Mutations in a minibinder designed against a sortase

Target, a sortase from Eubacteriales (possibly a single domain): MTSYKGKNDYLSIPSIGLALPVMQQWSYPGLKIAPGRYSGSLYTDDLVIAGHNYARHFSPLTQLTVGTEVLFVDMNDNTWHYAVSDTEVLQPTQIEEMAVKTPENNWDLTLFTCTTTGQARYALRCVRTDE

Starting design, an 82-residue minibinder: QETFEFYVSESELKHIEFWLEMIREGAAEFDAEEEVLSDGTYVLRLFSEEDGLEIRLKGSESVQETLKSMFETAKAEAEAAQ

This is the structural model for those sequences.
């Protein structure tokens, strides 16, 4: 039996009515329940969140366009503001490469779909807007 | 089986309520039970035997009434489906 405890961060995308807890550490079984942090952090401007392609989770991300507001509410109830800056269709094997931020990248937050079998389909790149 | 626990405070409740409403609308995937621990802590337990998953929501004092209401709604819906 695996157990996860403690407060959770939350992801909110008001334009599509999405509000989900974000697990501190993602896992394949956990994707059936909620998105989780894949890598990075808010403070290093390289946060990457995995979410399942369920209709109630990350499947609707494909509806979003550049400029769409994305909110992350951390465990201290601080709201971090982002806007969609780019979208990508992923090959199944691109997860690790896609999650690496380089000096040439300008994204601060990435959301990507991932199934419980590890297949990634879509990534949404976001930049922070409240600084 | 995997078990996930959330401690829900009032500031988190608005986000958790939306997420739990989505799960409740898909009730075929999860059953609900209430549990009261020996120290009096209220827990709303959502579980799927088929998927081997369990979610335990522990309510702060400020949100326990809301969690109980969600359980009563899920219970009534399950009974009506029989």
């Amino acid at each position: 039996m695996t157990s996860y405890k403690g407060k959770n961060d939350y992801l909110s995308i008001p334009s599509i009515g999405l509000a989900l807890p974000v697990m501190q550490q993602w896992s394949y079984p956990g994707l059936k329940i909620a998105p989780g942090r894949y890598s990075g952090s808010l403070y290093t401007d390289d946060l990457v969140i995995a979410g399942h392609n369920y209709a109630r989770h990350f499947s609707p991300l494909t509806q979003l366009t550049v400029g769409t507001e994305v909110l992350f509410v951390d465990m201290n109830d601080n709201t971090w503001h982002y806007a969609v800056s780019d979208t990508e269709v992923l090959q199944p094997t691109q997860i690790e490469e896609m999650a690496v931020k380089t000096p040439e990248n300008n994204w601060d937050l990435t959301l990507f779909t991932c199934t419980t079998t590890g297949q990634a389909r879509y990534a949404l790149r976001c930049v922070r807007t409240d600084e | 089986q995997e078990t996930f626990e959330f401690y829900v405070s009032e500031s988190e409740l608005k986000h958790i309520e939306f997420w739990l409403e989505m799960i409740r609308e898909g009730a075929a995937e999860f059953d609900a039970e209430e549990e009261v621990l020996s120290d009096g802590t209220y827990v709303l337990r959502l579980f799927s035997e088929e998927d081997g998953l369990e979610i335990r929501l522990k309510g702060s004092e400020s949100v326990q009434e809301t969690l109980k209401s969600m359980f009563e709604t899920a219970k009534a819906e399950a009974e009506a489906a029989q």

The target site spans strand residues Y10 and A19 to P21, helical residues P29, G30, K32 and I33, and loops that include T2, N8, M23, S27, Y54 and R56. All structures and binding changes described here come from a prediction model, and none was measured in the lab. Every mutation is in the binder, and each mutant is compared with the baseline, the best design so far. The first baseline is the starting design, which the model cannot place reliably on the target.

Mutant 1. H15->R, I16->F and F18->P, all in the first helix, give a better predicted binder. A defined complex now appears. R15 lies against target Y10 and V73, makes a backbone hydrogen bond with Y10 and forms a salt bridge with D77. F16 rests on target N8 and P21, while P18 has no consistent partner. The new charge and aromatic ring plausibly anchor the helix, although their contributions cannot be separated. All three mutations enter the baseline.

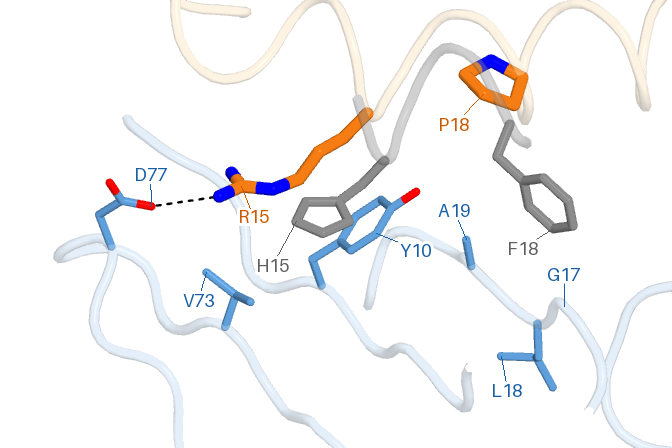
H15->R and F18->P near target Y10, A19, V73 and D77, with old side chains in gray, new ones in orange and target residues in blue. Each close-up shows one of several predicted models, with close polar atoms joined by dashes; the description keeps to bonds found in a majority of the models.

Mutant 2. F6->E, L46->M and S48->R are predicted to diminish binding sharply. In the baseline, F6 in the first strand sits against target I33; in the third strand, L46 grazes I33 and S48 makes no lasting contact. The mutant has no reliable placement. A carboxylate facing a hydrophobic residue is a likely cause, but it is not tested alone. The baseline stands.

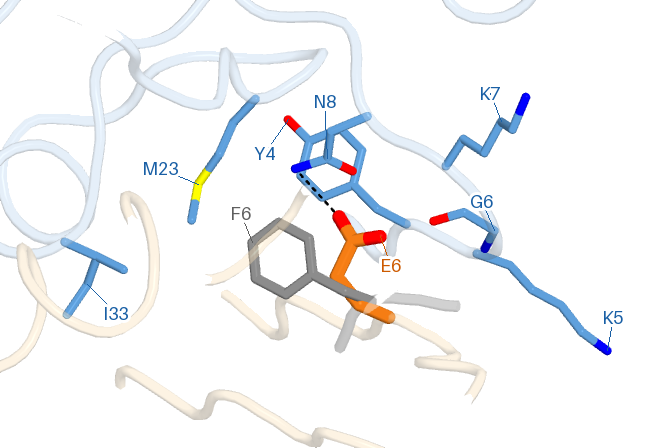
F6->E with target N8, M23 and I33.

Mutant 3. R15->V alone is expected to enhance affinity. Valine gives up the hydrogen bond to target Y10, the contact with V73 and the salt bridge with D77, and instead nestles against Y10, A19 and L20. Binder Y7 gains contact with target Y4, while binder E29 and F30 leave target Y54 and K32. Compact nonpolar packing apparently outweighs the polar contacts in this background. V15 is carried forward.

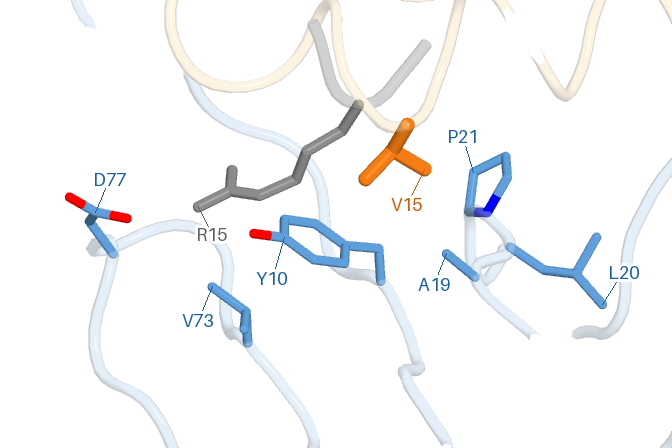
R15->V with target Y10, A19, L20 and D77.

Mutant 4. With D31->E and I55->V, the design is much less likely to bind, by the model. Position 31, in the second strand, has no stable target contact with either residue. Position 55, in the fourth strand, still meets target I33. Binder E2 gains a hydrogen bond to target S27, and binder F4 loses target P29. The shorter valine may fit less snugly, but the contacts do little to explain so large a drop. Neither mutation is kept.

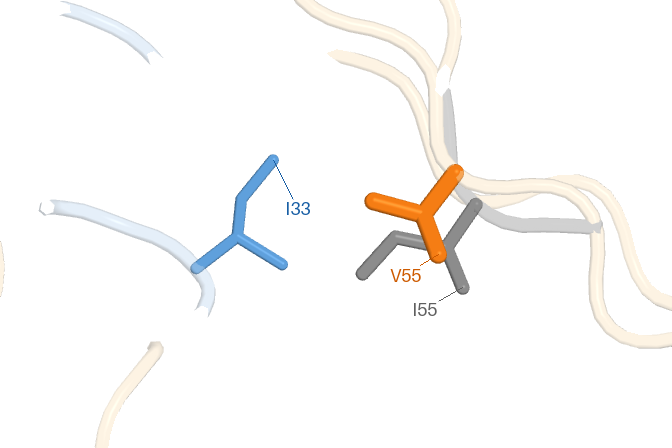
I55->V beside target I33.

Mutant 5. V15->R, F30->W and I55->V yield a far poorer predicted binder. The binder shifts on the target. R15 retains target Y10 but not A19 or L20, the loop residue W30 reaches target K32, and V55 stays on I33. Binder F4 and Y7 lose target P29 and Y4, respectively. I55->V is shared with mutant 4, which makes it a suspect without establishing its role. The baseline is unchanged.

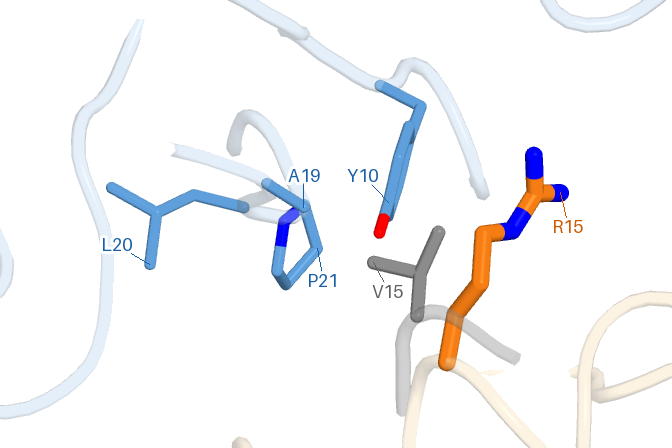
V15->R with target Y10, A19, L20 and P21.

Mutant 6. S9->G, V15->R and K58->R are predicted to improve binding. G9 gives up the serine's light contact with target G6 and K7. R15 trades target A19 and L20 for a hydrogen bond to Y10, against which it still lies, and R58 in the fourth strand newly meets target Y4. Binder F16 takes over A19 and L20, and P18 settles on target R56. Binder E2 and F4 lose target P29, and binder E12 loses a hydrogen bond to the target N8 backbone. Set beside mutant 3, this suggests that the preferred residue at position 15 depends on the rest of the binder. All three mutations are adopted.

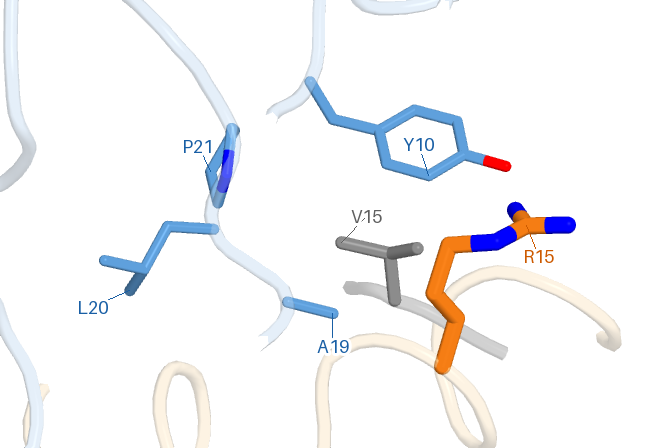
V15->R shown with target Y10 and A19 to P21.

Mutant 7. E12->P, E21->K and L53->V are expected to reduce affinity greatly. P12 loses a faint contact with target N8, and K21 exchanges one with target R56 for a hydrogen bond to the G17 backbone. V53, in the fourth strand, still touches target P29 and I33. The binder moves: its T3 pairs with the backbone of target T2 and Y4, but its F6, Y7 and R15 lose interactions with target P21, N8 and Y10, respectively. Proline may disturb the helix, or valine may underfill its site. The mutant is discarded.

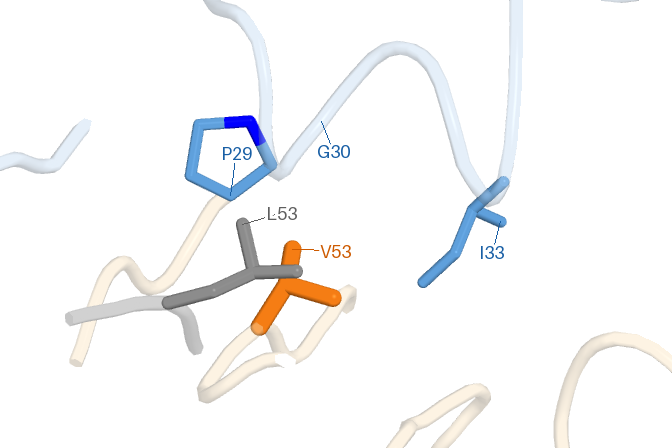
L53->V with target P29, G30 and I33.

Mutant 8. E25->P and L53->R are predicted to impair binding severely. P25, in the first helix, loses the glutamate's salt bridge with target R56. R53 abandons target P29 and I33 for hydrogen bonds to S27 and the Q25 backbone. The binder repositions, and its E21 and E50 form salt bridges with target R56 and K32. These polar gains seem not to compensate for the lost nonpolar packing or for a proline in the helix. The baseline remains.

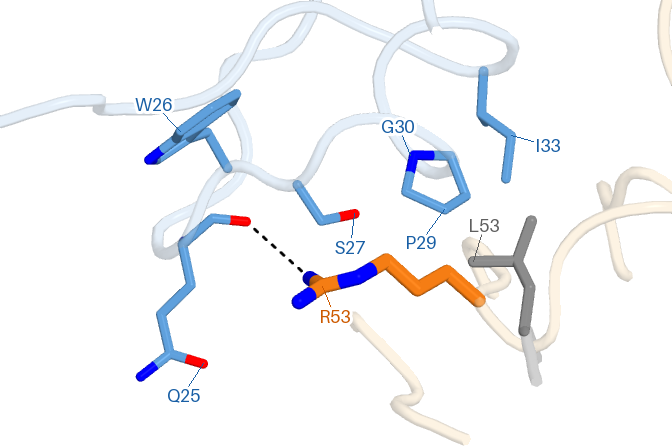
L53->R with target Q25, S27, P29 and I33.

Mutant 9. F4->L, P18->F and W19->Y make a much poorer predicted binder. In the baseline, F4 in the first strand contacts target M23, and P18 contacts target R56. W19 covers target L20 and P21 and hydrogen-bonds to the I33 backbone. The model finds no dependable arrangement for the mutant. Tyrosine may be unable to reproduce both the broad ring and the hydrogen-bond geometry of tryptophan, though the other mutations could contribute. None is retained.

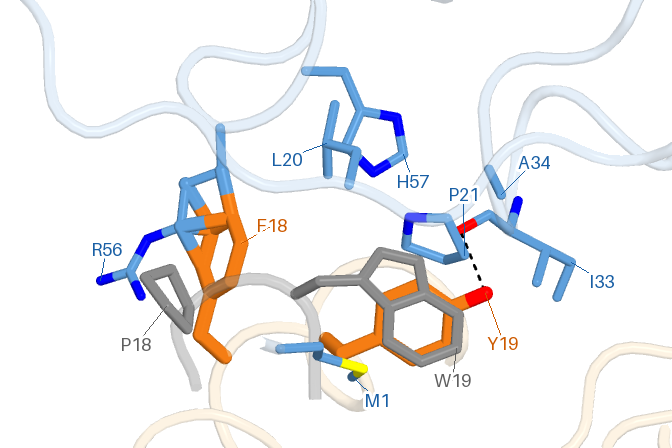
W19->Y and P18->F with target L20, P21, I33 and R56.

Mutant 10. The combination of F4->K and D39->T is, by the model, far less likely to bind. The complex is no longer well defined. Since the loop residue D39 has no regular target contact, the likelier cause is a charged lysine replacing the ring that lies on target M23. The baseline holds.

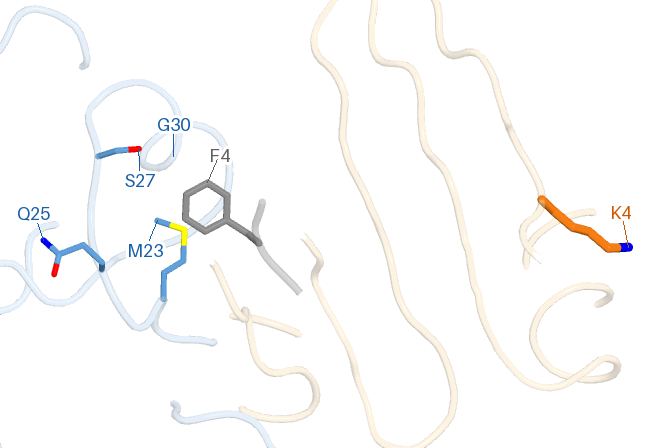
F4->K near target M23, Q25 and S27, with the mutant laid onto the baseline pose.

Mutant 11. E25->Q, D39->F and D51->W are predicted to diminish binding markedly. The baseline has salt bridges from E25 to target R56 and from the loop residue D51 to target K32, whereas D39 has no steady partner. Neither glutamine nor tryptophan can form such a bridge, and the model cannot settle on a position for the mutant. Lost charge pairing is a reasonable explanation. The mutations are dropped.

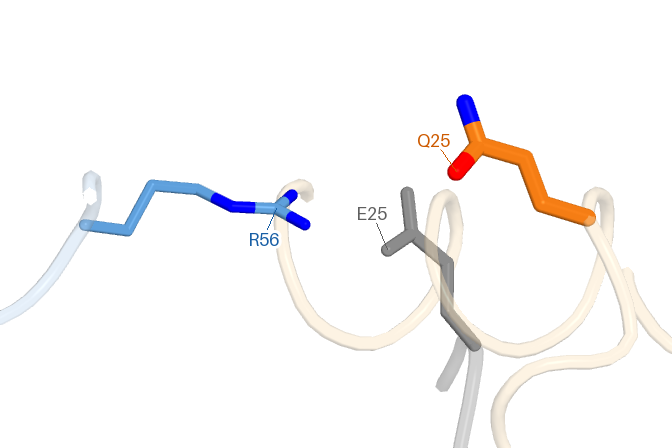
E25->Q near target R56, with the mutant laid onto the baseline pose.

Mutant 12. F6->W, P18->H and D51->N are expected to reduce affinity substantially. W6 keeps target P21 and adds N8 and M23, but leaves I33. H18 only brushes target R56, and N51 makes a hydrogen bond to target K32 in place of the salt bridge. Binder Y7 also loses its backbone hydrogen bond to target N8, perhaps because the bulkier W6 displaces the strand. No single cause can be assigned, and the baseline stays.

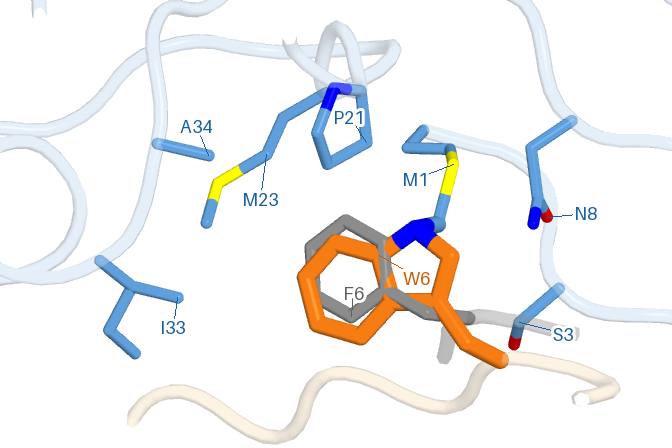
F6->W with target N8, P21, M23 and I33.

Mutant 13. F4->V and A28->K are predicted to boost binding. V4 keeps the contact with target M23 and adds I33, while loop position 28 has no persistent contact before or after. Valine suits a strand and may fit this nonpolar surface more closely than a ring, although an indirect effect of K28 cannot be excluded. Both join the baseline.

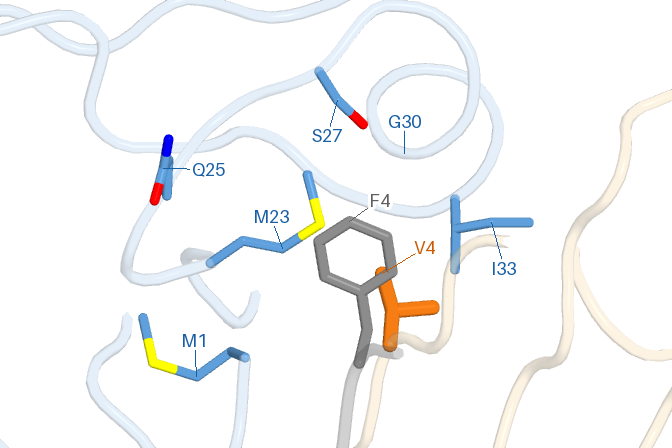
F4->V with target M23 and I33.

Mutant 14. F30->W and F47->R produce a better predicted binder. Neither phenylalanine has a stable target contact. W30 just reaches target I33, and R47, in the third strand, gains no partner, so the contacts do not account for the gain. The result does show that W30, also present in mutant 5, can be accommodated. Both mutations are carried forward.

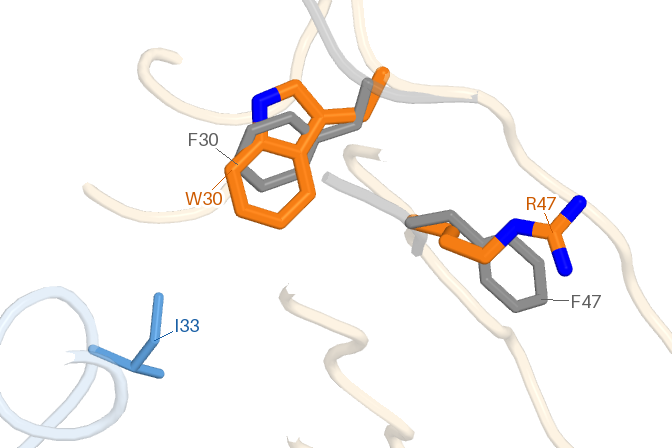
F30->W and F47->R with target I33.

Mutant 15. F16->Y and L53->Y are predicted to impair binding strongly. F16 lies across target Y10, A19, L20 and P21. Y16 keeps Y10 and P21 and hydrogen-bonds to N8, but loses A19 and L20, as if its hydroxyl draws the ring off the nonpolar strand. Y53 retains the leucine's contacts with target P29 and I33, though its bulk could also be costly. Neither is adopted.

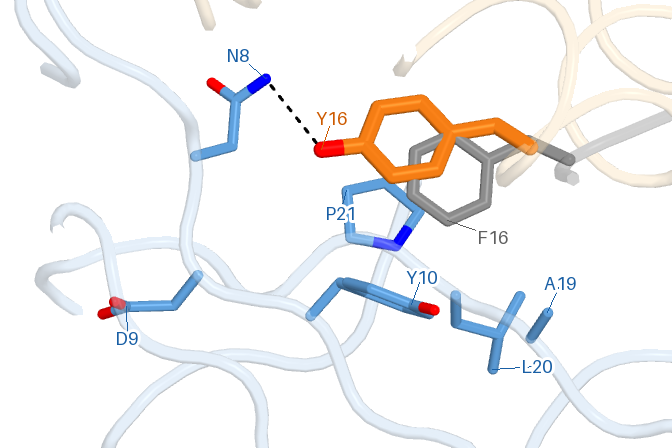
F16->Y with target N8, Y10, A19, L20 and P21.

Mutant 16. L53->E alone gives a far poorer predicted binder. Glutamate keeps target P29 and gains a hydrogen bond to S27, but loses I33. Binder W30 now lies against target K32 and I33, while binder D51 loses its salt bridge with K32. This isolated change suggests that a charge is poorly suited to the nonpolar P29 and I33 surface, in agreement with mutant 8. L53 is kept.

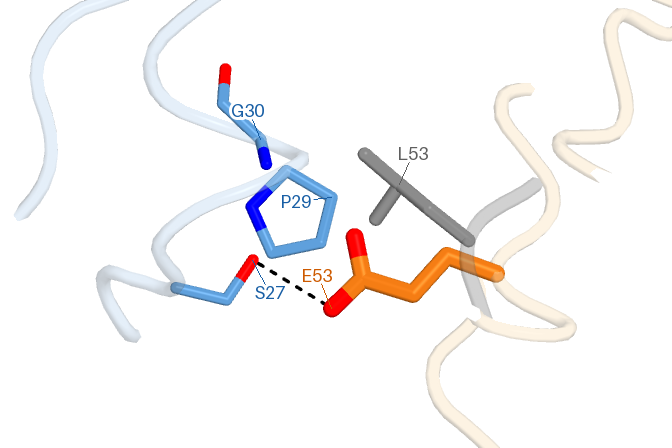
L53->E with target S27, P29 and G30, with the old binder laid onto the new pose.

The best design overall is mutant 14, a far better predicted binder than the start, with a confidently modelled interface. It carries F4->V, S9->G, H15->R, I16->F, F18->P, A28->K, F30->W, F47->R and K58->R.

Final design: QETVEFYVGESELKRFEPWLEMIREGAKEWDAEEEVLSDGTYVLRLRSEEDGLEIRLRGSESVQETLKSMFETAKAEAEAAQ

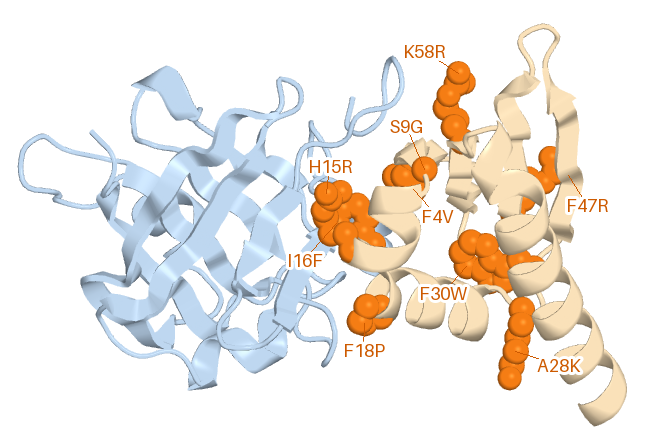
The final complex, with the target in pale blue, the binder in pale orange and side chains that differ from the start as orange spheres.

The predictions favor a binder that covers the target's nonpolar surface with well-fitted side chains. Binder V4, F6, I23, L53 and I55 converge on target I33, with V4 and F6 also on M23 and L53 on P29. From the helix, F16 and W19 cover target L20 and P21, W19 hydrogen-bonds to the I33 backbone, and P18 and M22 rest on target R56. Position 15 accepts valine or arginine against target Y10, depending on context. Polar contacts complete the interface: an acidic D51 pairs with target K32, binder E2 hydrogen-bonds to target S27, and binder E5 and Y7 make backbone hydrogen bonds with target T2 and N8.

The clearest change to avoid is a charge at position 53. On weaker evidence from combined mutations, the predictions also disfavor charges at 4 and 6, tryptophan at 6, tyrosine at 16 or 19, valine or tyrosine at 53, valine at 55, proline at 12 or 25, and removal of the acids at 25 and 51. New hydrogen bonds that come at the cost of nonpolar packing generally accompany weaker predicted binding.